# Mutating an antibody against a fungal Fido domain protein

The target is a Fido domain-containing protein from Sordariomycetes: MNAFSRSMHEFQLLSSISTYSLEHSPLRIMSSAAPCRFLTVAQVKRLHMRHIAKASPTQPAMLESAVNSPVNHEHYGQKDLFVLAGVLAEKIALDHSYQDGNKRTALYAADMFLKMNGHQLQKRTNGESEAEFNEELSDAHVLVATRRWTPEDLGNYYRSIAEALVKNQED

Starting Fv, with heavy (HC) and light (LC) chains each numbered sequentially: VH: QVQLQQSGADLVRPGASVKLSCTASGFTFTRYPMHWVKQRPEQGLEWIGRISPGNGETKYAPKFQDKATLTADTSSNTAYLQLSSLTSEDTAVYYCGRGLFLSSWGQGTTLTVSS VL: DIVMTQSQKLMSTSVGDRVSITCKASQIVYGDVAWYQQKPGQSPKPLIYLSDKRFTGVPDRFTGSGSGTDFTLTINNVQSDDLADYFCLQFSQFPFTFGAGTKLELK

Predicted complex (target, then binder):
């Protein structure tokens, strides 16, 4: 299944979900739900530099396209944060925006996106107990890079392992 | 100290149902899928299915779709394999395994189906 | 279902040898192959995943190679502790499927 076919399928699903969610949201009495927060190209570049290598993208236009892809999907009705994270990660992993580390950059970007929106994949501390989990999480992106997983599949994987961030104060 | 501790050997009659358990320790249970694998000498290793304990999502091999039910209890960190309508073909060793790549395995549970 | 064929059912070797165990998929599985070691009465032990990556704690003398349909587990400097059954697994397509195994024994 190619990217074009997935986009059309996702659009139809998102339209149905968006309509249903708005009619049944328990938060409509208080105020609108917080808008989805998206990463910028600069933020992804910083993640790559911090965690992988001090290198510029070898294909900067591809990185920009990848970062904008979840914004475009949300514009066309995709409201599922985990699917949007999967779209972001797939594009980064497949687009070869960097010479090396595209799969790891994809993971860090998806994790940052989810953290900005109230969930996490990776804990902020790097204890030895986290190393095995983080390695498997990173290696899972090979499955999307070999096109065995769609961005929705990757998003479902993220949903199955993510933790909600604990809120003890107003956001 | 990742550990997957499986329930002990079981002897059951044909036609019955059984529920095998796999209790996890040493890692966060909801962060890994759990698999079940059947082993018989002549049939080798057969993948039964997997469960994502965090949301209960399952995937089954078609051969086991009507035989096996996978569940998980996050309060006890335990994955379960339920086998129904037991026959002699269900006599086997059953393993649980952790992770996308089956990185850790339990010790196995021997199930014998006999009258 | 994808059939994983391990054509060598039994291989004889000596301590110190280099041994190659093969596995062939009936369809392209890309690099989605893992290898497991099993001794009598024990559960499988993980060796290799993603065709060539060692699981944590696996000695360097175990290496994996291949892509597409043809895969090899190579054991360098065989030790007596390496005498076991070896199984490949594909995880490219559901249902996941195992090879029938290759038994490694001393000459």

All structures and outcomes here are computed predictions, not laboratory measurements.

## HC R31L + HC S52R

Q: In the starting design, our baseline, HC Arg31 forms a salt bridge with target Glu130, hydrogen-bonds to Leu121's backbone and rests on Phe133, close to the like-charged Lys123. HC Ser52 grazes target Ser160. How do leucine and arginine, respectively, fare?

A: The candidate is predicted to bind far more weakly and is dropped. It has no reliable placement. Leucine cannot form the salt bridge and arginine may crowd position 52, so either could be responsible.

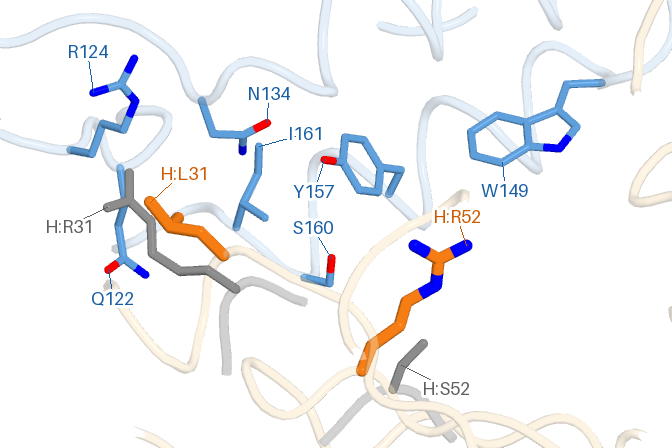
HC R31L + HC S52R near target Gln122, Tyr157 and Ser160, with old side chains gray, new ones orange and target residues blue. The close-ups each come from a single predicted structure, whose polar contacts are dashed; a bond that most other predictions lack is treated as absent in the text.

## HC L100V + LC L50Y + LC F91W

Q: HC Leu100, in CDR-H3, lies against target Glu136, Ala140, Trp149 and Tyr157, with a backbone hydrogen bond to Glu136. LC Leu50 touches target Asp139 and Val142, and LC Phe91 touches target Leu143. What if the first shrinks and the others grow?

A: These mutations are predicted to diminish binding sharply, so the baseline stays. The binding geometry becomes uncertain. The larger rings may not fit, but no mutation can be singled out.

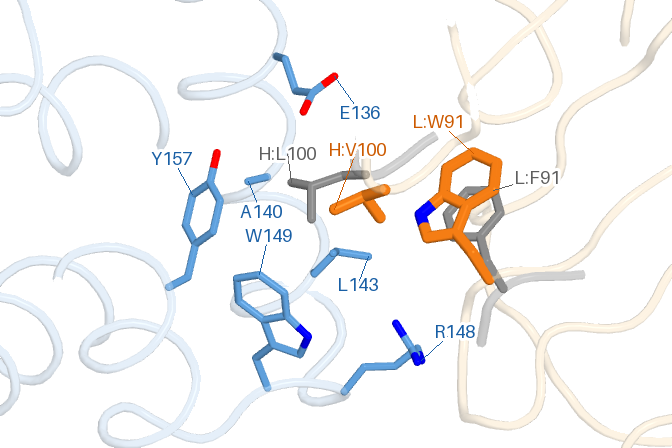
HC L100V + LC F91W with target Glu136, Leu143, Trp149 and Tyr157.

## HC T30I + LC Y49T

Q: HC Thr30 brushes target Ser160 and Ile161. LC Tyr49, a framework residue, rests against target Asp139 and hydrogen-bonds to it. What do isoleucine at 30 and threonine at 49 do?

A: They make a much poorer predicted binder and are discarded. No dependable complex emerges. Threonine is probably too short to reach target Asp139, though isoleucine may also contribute.

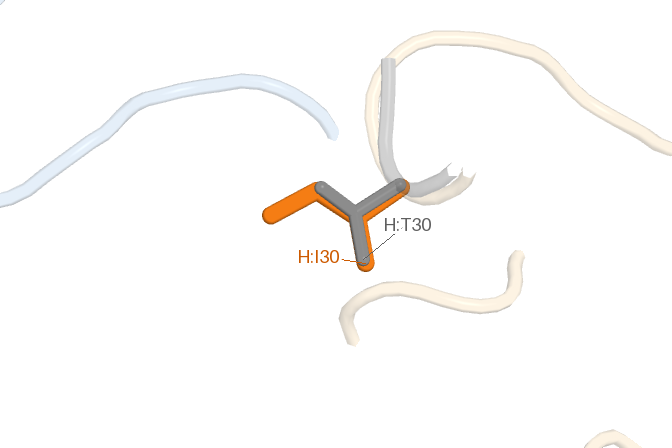
Close-up of HC T30I.

## LC S92G

Q: LC Ser92, in CDR-L3, touches target Arg148 and hydrogen-bonds to it through its backbone. Does removing the side chain matter?

A: Predicted binding is about unchanged, and the baseline keeps serine. Glycine makes no lasting target contact, suggesting that this interaction contributes little.

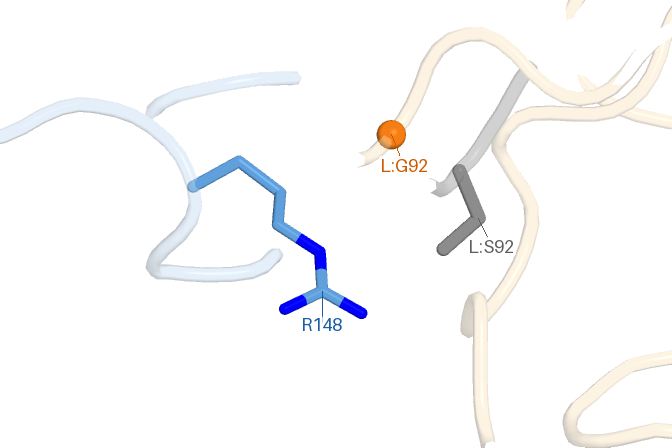
LC S92G beside target Arg148.

## HC P33R + LC Y49W

Q: HC Pro33, in CDR-H1, only skims target Glu136, while LC Tyr49 hydrogen-bonds to target Asp139. What happens with arginine and tryptophan, respectively?

A: The pair is predicted to weaken binding greatly and is rejected. Its position on the target is unresolved. Tryptophan lacks tyrosine's hydroxyl, and arginine brings charge near the target's aromatic residues, so either may be a poor fit.

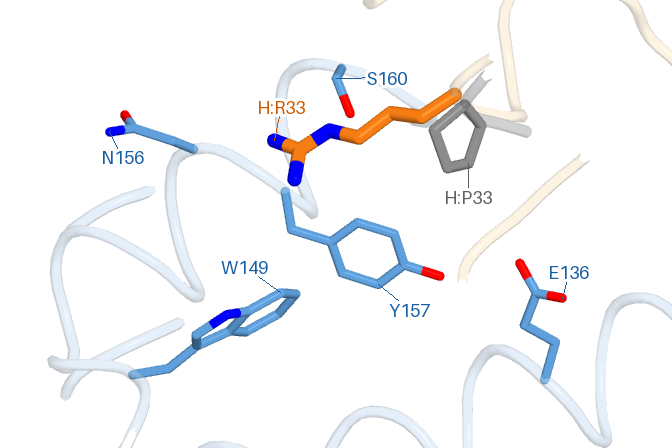
HC P33R with target Glu136, Trp149, Tyr157 and Ser160.

## HC G54Y

Q: HC Gly54, in CDR-H2, makes glancing contact with target Ser160. What is the effect of tyrosine here?

A: Tyrosine alone is predicted to diminish binding severely, and glycine stays. No credible complex is modelled. A broad, rigid ring may be hard to fit against this helix end.

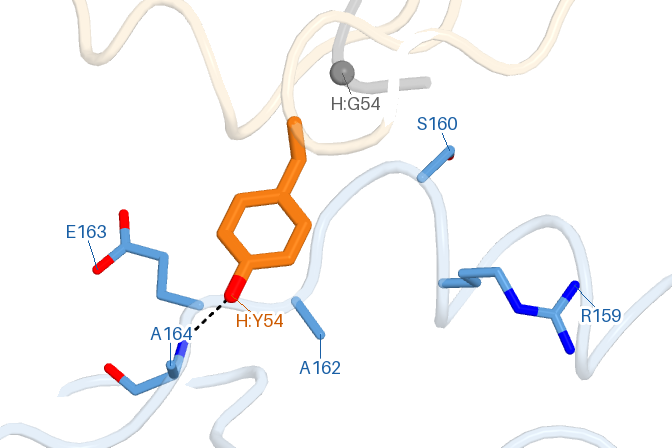
HC G54Y near target Arg159, Ser160 and Ala162.

## HC R31K + HC S52A + LC D32A

Q: HC Arg31 engages target Leu121, Glu130 and Phe133, HC Ser52 grazes target Ser160, and LC Asp32 forms a salt bridge with target Arg148. How does lysine at 31 fare with alanine at the other two?

A: This candidate is predicted to bind more weakly and is set aside. HC Lys31 keeps target Glu130 and Phe133 and touches Gln122, but loses the Leu121 hydrogen bond. HC Ala52 rests on target Ser160, while LC Ala32 has no stable contact.

The antibody also shifts: HC Asn55 gains hydrogen bonds to the target backbone, but HC Leu100 loses its side-on contact with target Glu136 and Ala140. The losses apparently outweigh the gains.

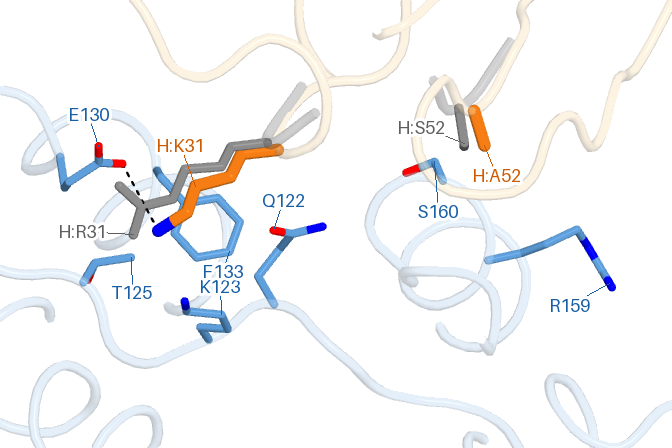
HC R31K + HC S52A with target Gln122, Glu130, Phe133 and Ser160.

## HC G54K + LC V29I

Q: HC Gly54 just reaches target Ser160, and LC Val29, in CDR-L1, has no consistent target contact. What follows from lysine at 54 and isoleucine at 29?

A: Together they are predicted to boost binding, and both enter the baseline. HC Lys54 hydrogen-bonds to the backbone of target Arg159 and Ala162 and lies along Ser160 and Ile161. Helix ends expose carbonyl oxygens, which plausibly suit a flexible chain tipped with an amine.

LC Ile29 makes no steady contact, but neighboring LC Tyr30 gains a backbone hydrogen bond to target Arg148, so both mutations may contribute.

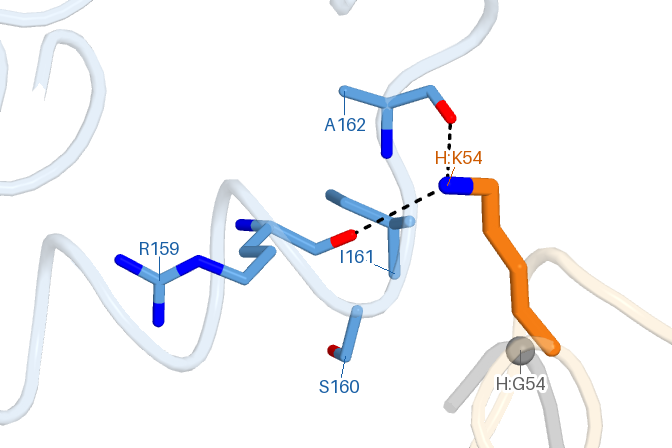
HC G54K with target Arg159, Ser160, Ile161 and Ala162.

## LC Y49T + LC L50N

Q: LC Tyr49 and Leu50 both cover target Asp139, and Leu50 also meets target Val142. How do small polar replacements perform?

A: The candidate is a far poorer predicted binder and is not kept. Its placement is unreliable. Losing both the tyrosine hydrogen bond and leucine's nonpolar surface is a plausible cause.

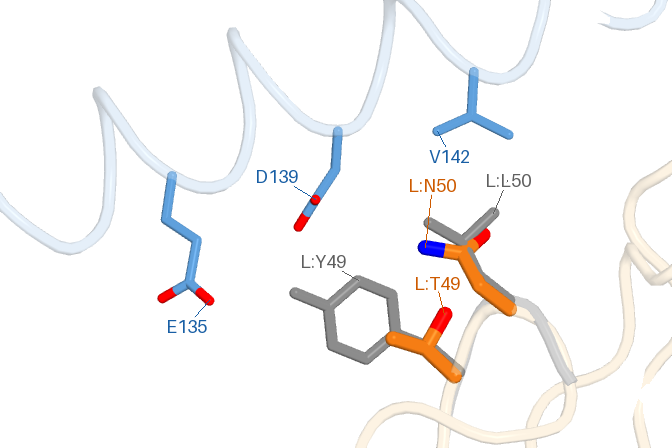
LC Y49T + LC L50N near target Glu135, Asp139 and Val142.

## HC K54R + LC K53D

Q: HC Lys54 hydrogen-bonds to the backbone of target Arg159 and Ala162. LC Lys53, in CDR-L2, forms salt bridges with target Glu135 and Asp139. What if the first keeps its charge and the second reverses it?

A: The change is predicted to weaken binding drastically, so both lysines remain. No trustworthy arrangement appears. Aspartate probably repels the target's acidic residues, although arginine is not tested alone.

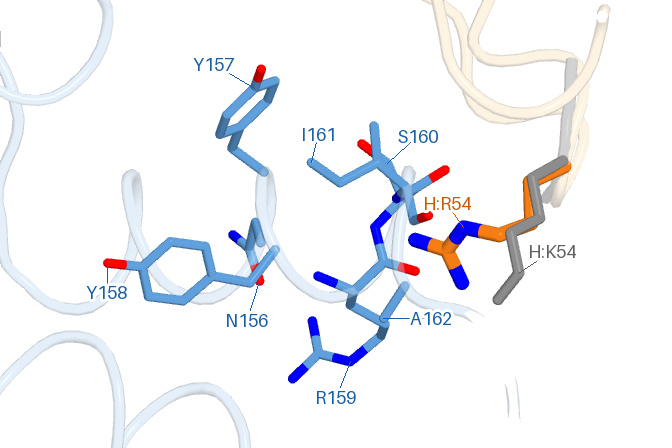
HC K54R near target Arg159, Ser160, Ile161 and Ala162.

## LC G31V

Q: LC Gly31, in CDR-L1, lightly touches target Arg148. What does valine change?

A: Predicted binding stays roughly level, and the mutation is not adopted. Valine grazes target Val142, while LC Tyr30 loses its backbone hydrogen bond to target Arg148. These small changes may offset each other.

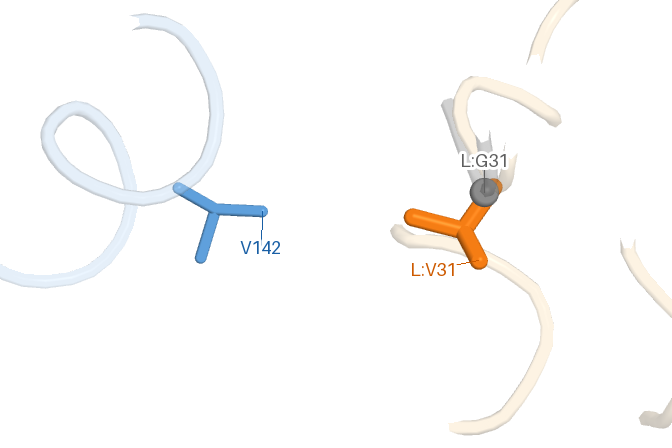
LC G31V beside target Val142.

## HC Y32L + HC K54Q + LC Y49K

Q: HC Tyr32 rests on target Phe133 and Glu136 and hydrogen-bonds to Phe133's backbone. HC Lys54 bonds to the backbone of target Arg159 and Ala162, and LC Tyr49 to target Asp139. How do leucine, glutamine and lysine compare?

A: The candidate is predicted to bind more weakly, leaving the baseline in place. HC Leu32 touches target Glu132 and Glu136 but loses Phe133, and HC Gln54 merely contacts target Ala162. LC Lys49 forms salt bridges with target Glu135 and Asp139, which apparently cannot make up for the lost hydrogen bonds.

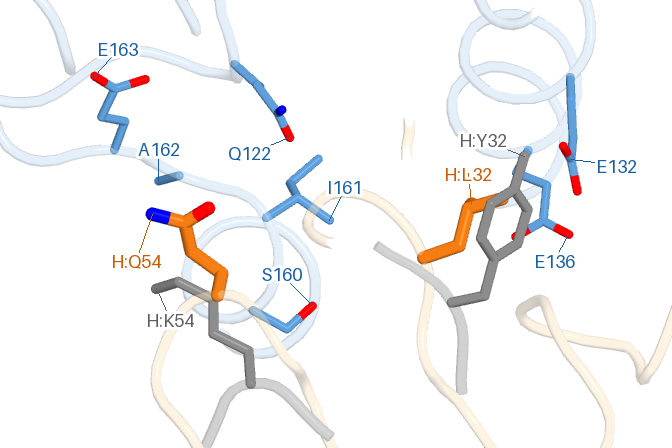
HC Y32L + HC K54Q with target Glu132, Glu136 and Ala162.

## LC Y49H + LC L50R

Q: LC Tyr49 hydrogen-bonds to target Asp139, and LC Leu50 touches target Asp139 and Val142. What do histidine and arginine do on this acidic surface?

A: They are predicted to diminish binding greatly and are discarded. The complex is too uncertain to read. Added positive charge may not compensate for a shorter ring at 49 and a poorer match to target Val142.

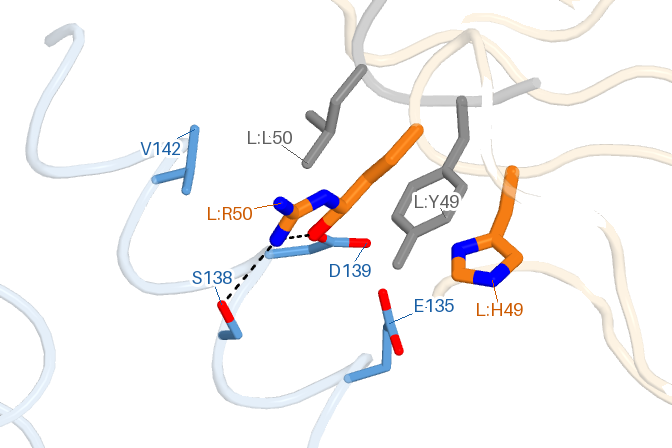
LC Y49H + LC L50R near target Glu135, Asp139 and Val142.

## HC Y32M + LC K53N

Q: HC Tyr32 contacts target Phe133 and Glu136, while LC Lys53 pairs with target Glu135 and Asp139. What is the result of methionine and asparagine?

A: A much poorer predicted binder results, and the baseline holds. It has no well-defined placement. Methionine lacks the ring and hydroxyl, and asparagine lacks the charge, so either loss could matter.

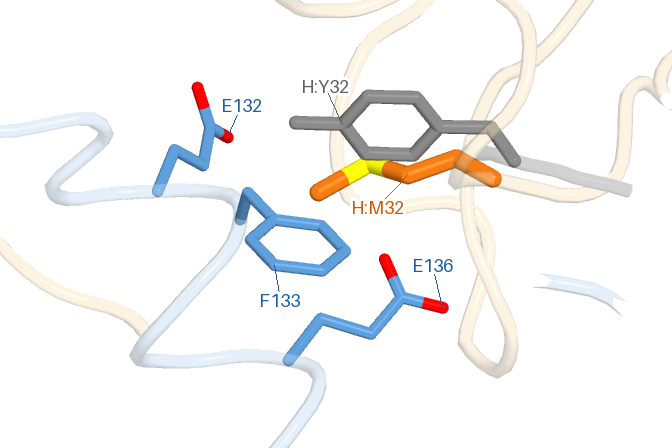
HC Y32M with target Glu132, Phe133 and Glu136.

## HC P33W

Q: HC Pro33 makes only slight contact with target Glu136. How does tryptophan fare?

A: It is predicted to strengthen binding and joins the baseline. HC Trp33 nestles against target Trp149, Tyr157 and Ser160 and hydrogen-bonds to Ser160. Its ring likely fills space that proline leaves empty beside this aromatic patch. HC Arg31 also gains a salt bridge with target Glu163, while HC Lys54 loses touch with target Ile161.

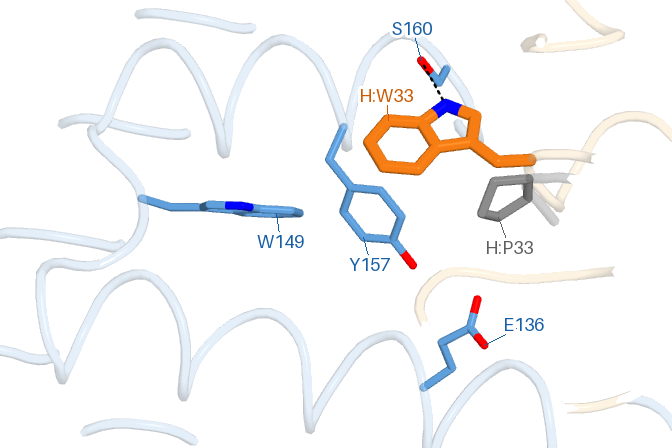
HC P33W with target Glu136, Trp149, Tyr157 and Ser160.

## HC L100V + LC G31V + LC D32A

Q: HC Leu100 contacts target Glu136, Ala140, Trp149 and Tyr157. In this baseline, LC Gly31 makes a backbone hydrogen bond to target Arg148, and LC Asp32 rests against the same residue. What do two valines and an alanine do?

A: The candidate is predicted to bind more tightly and becomes the baseline. HC Val100 gives up target Ala140 but keeps the other contacts, including the backbone hydrogen bond to Glu136. LC Val31 skims target Val142, and LC Ala32 skims target Leu143 and Arg148.

LC Ile28 gains a backbone hydrogen bond to target Arg148 and LC Tyr30 meets target Thr146, though LC Lys53 loses target Glu135. CDR-L1 may sit better, but the contacts do not clearly explain the gain. Each mutation also appears in an earlier, unadopted candidate, so context seems to matter.

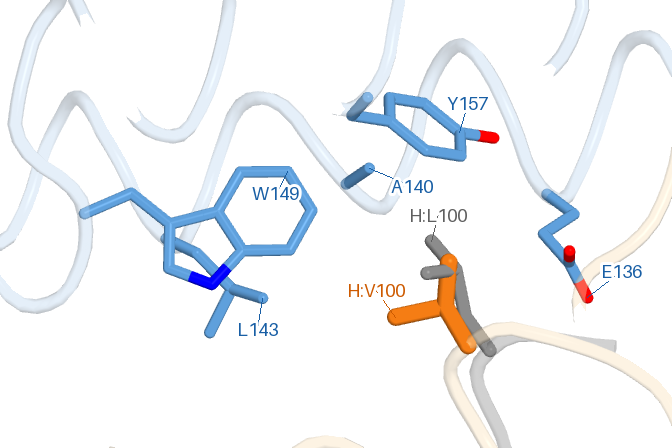
HC L100V with target Glu136, Ala140, Trp149 and Tyr157.

## What the predictions favor

The best design carries HC P33W + HC G54K + HC L100V + LC V29I + LC G31V + LC D32A. It is predicted to bind far more tightly than the start, with a confidently modelled interface.

Its sequence: VH: QVQLQQSGADLVRPGASVKLSCTASGFTFTRYWMHWVKQRPEQGLEWIGRISPKNGETKYAPKFQDKATLTADTSSNTAYLQLSSLTSEDTAVYYCGRGVFLSSWGQGTTLTVSS VL: DIVMTQSQKLMSTSVGDRVSITCKASQIIYVAVAWYQQKPGQSPKPLIYLSDKRFTGVPDRFTGSGSGTDFTLTINNVQSDDLADYFCLQFSQFPFTFGAGTKLELK

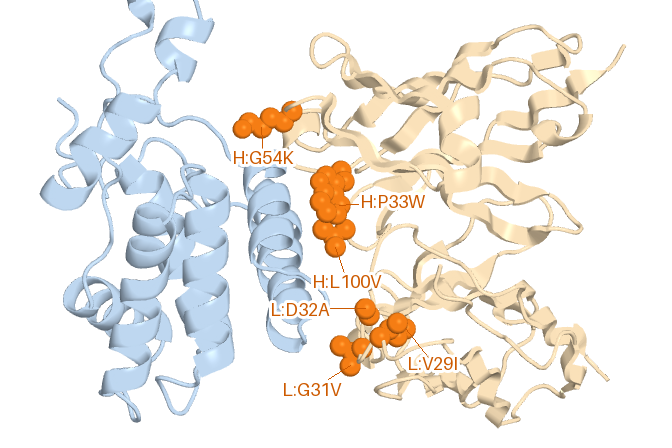
The final complex, with the target pale blue, the binder pale orange and mutated side chains as orange spheres.

The predictions favor covering target Trp149 and Tyr157 with tryptophan at HC 33, the only gain traced to a single mutation, and an aliphatic residue at HC 100. At HC 54 they favor lysine, reaching the backbone of target Arg159 and Ala162.

The target's acidic residues pair with positive side chains: HC Arg31 with Glu130 and Glu163, HC Arg98 with Glu132, and LC Lys53 with Asp139. Tyrosines at HC 32 and LC 49 supply rings and hydrogen bonds at target Phe133 and Asp139. Nonpolar LC Leu50 and Phe91 cover target Val142 and Leu143. Target Arg148 appears not to need an acidic partner.

Avoid tyrosine at HC 54. Be wary of replacing HC Arg31, HC Tyr32, LC Tyr49, LC Leu50 or LC Lys53: every candidate that does so is a poorer predicted binder, although each also carries other mutations.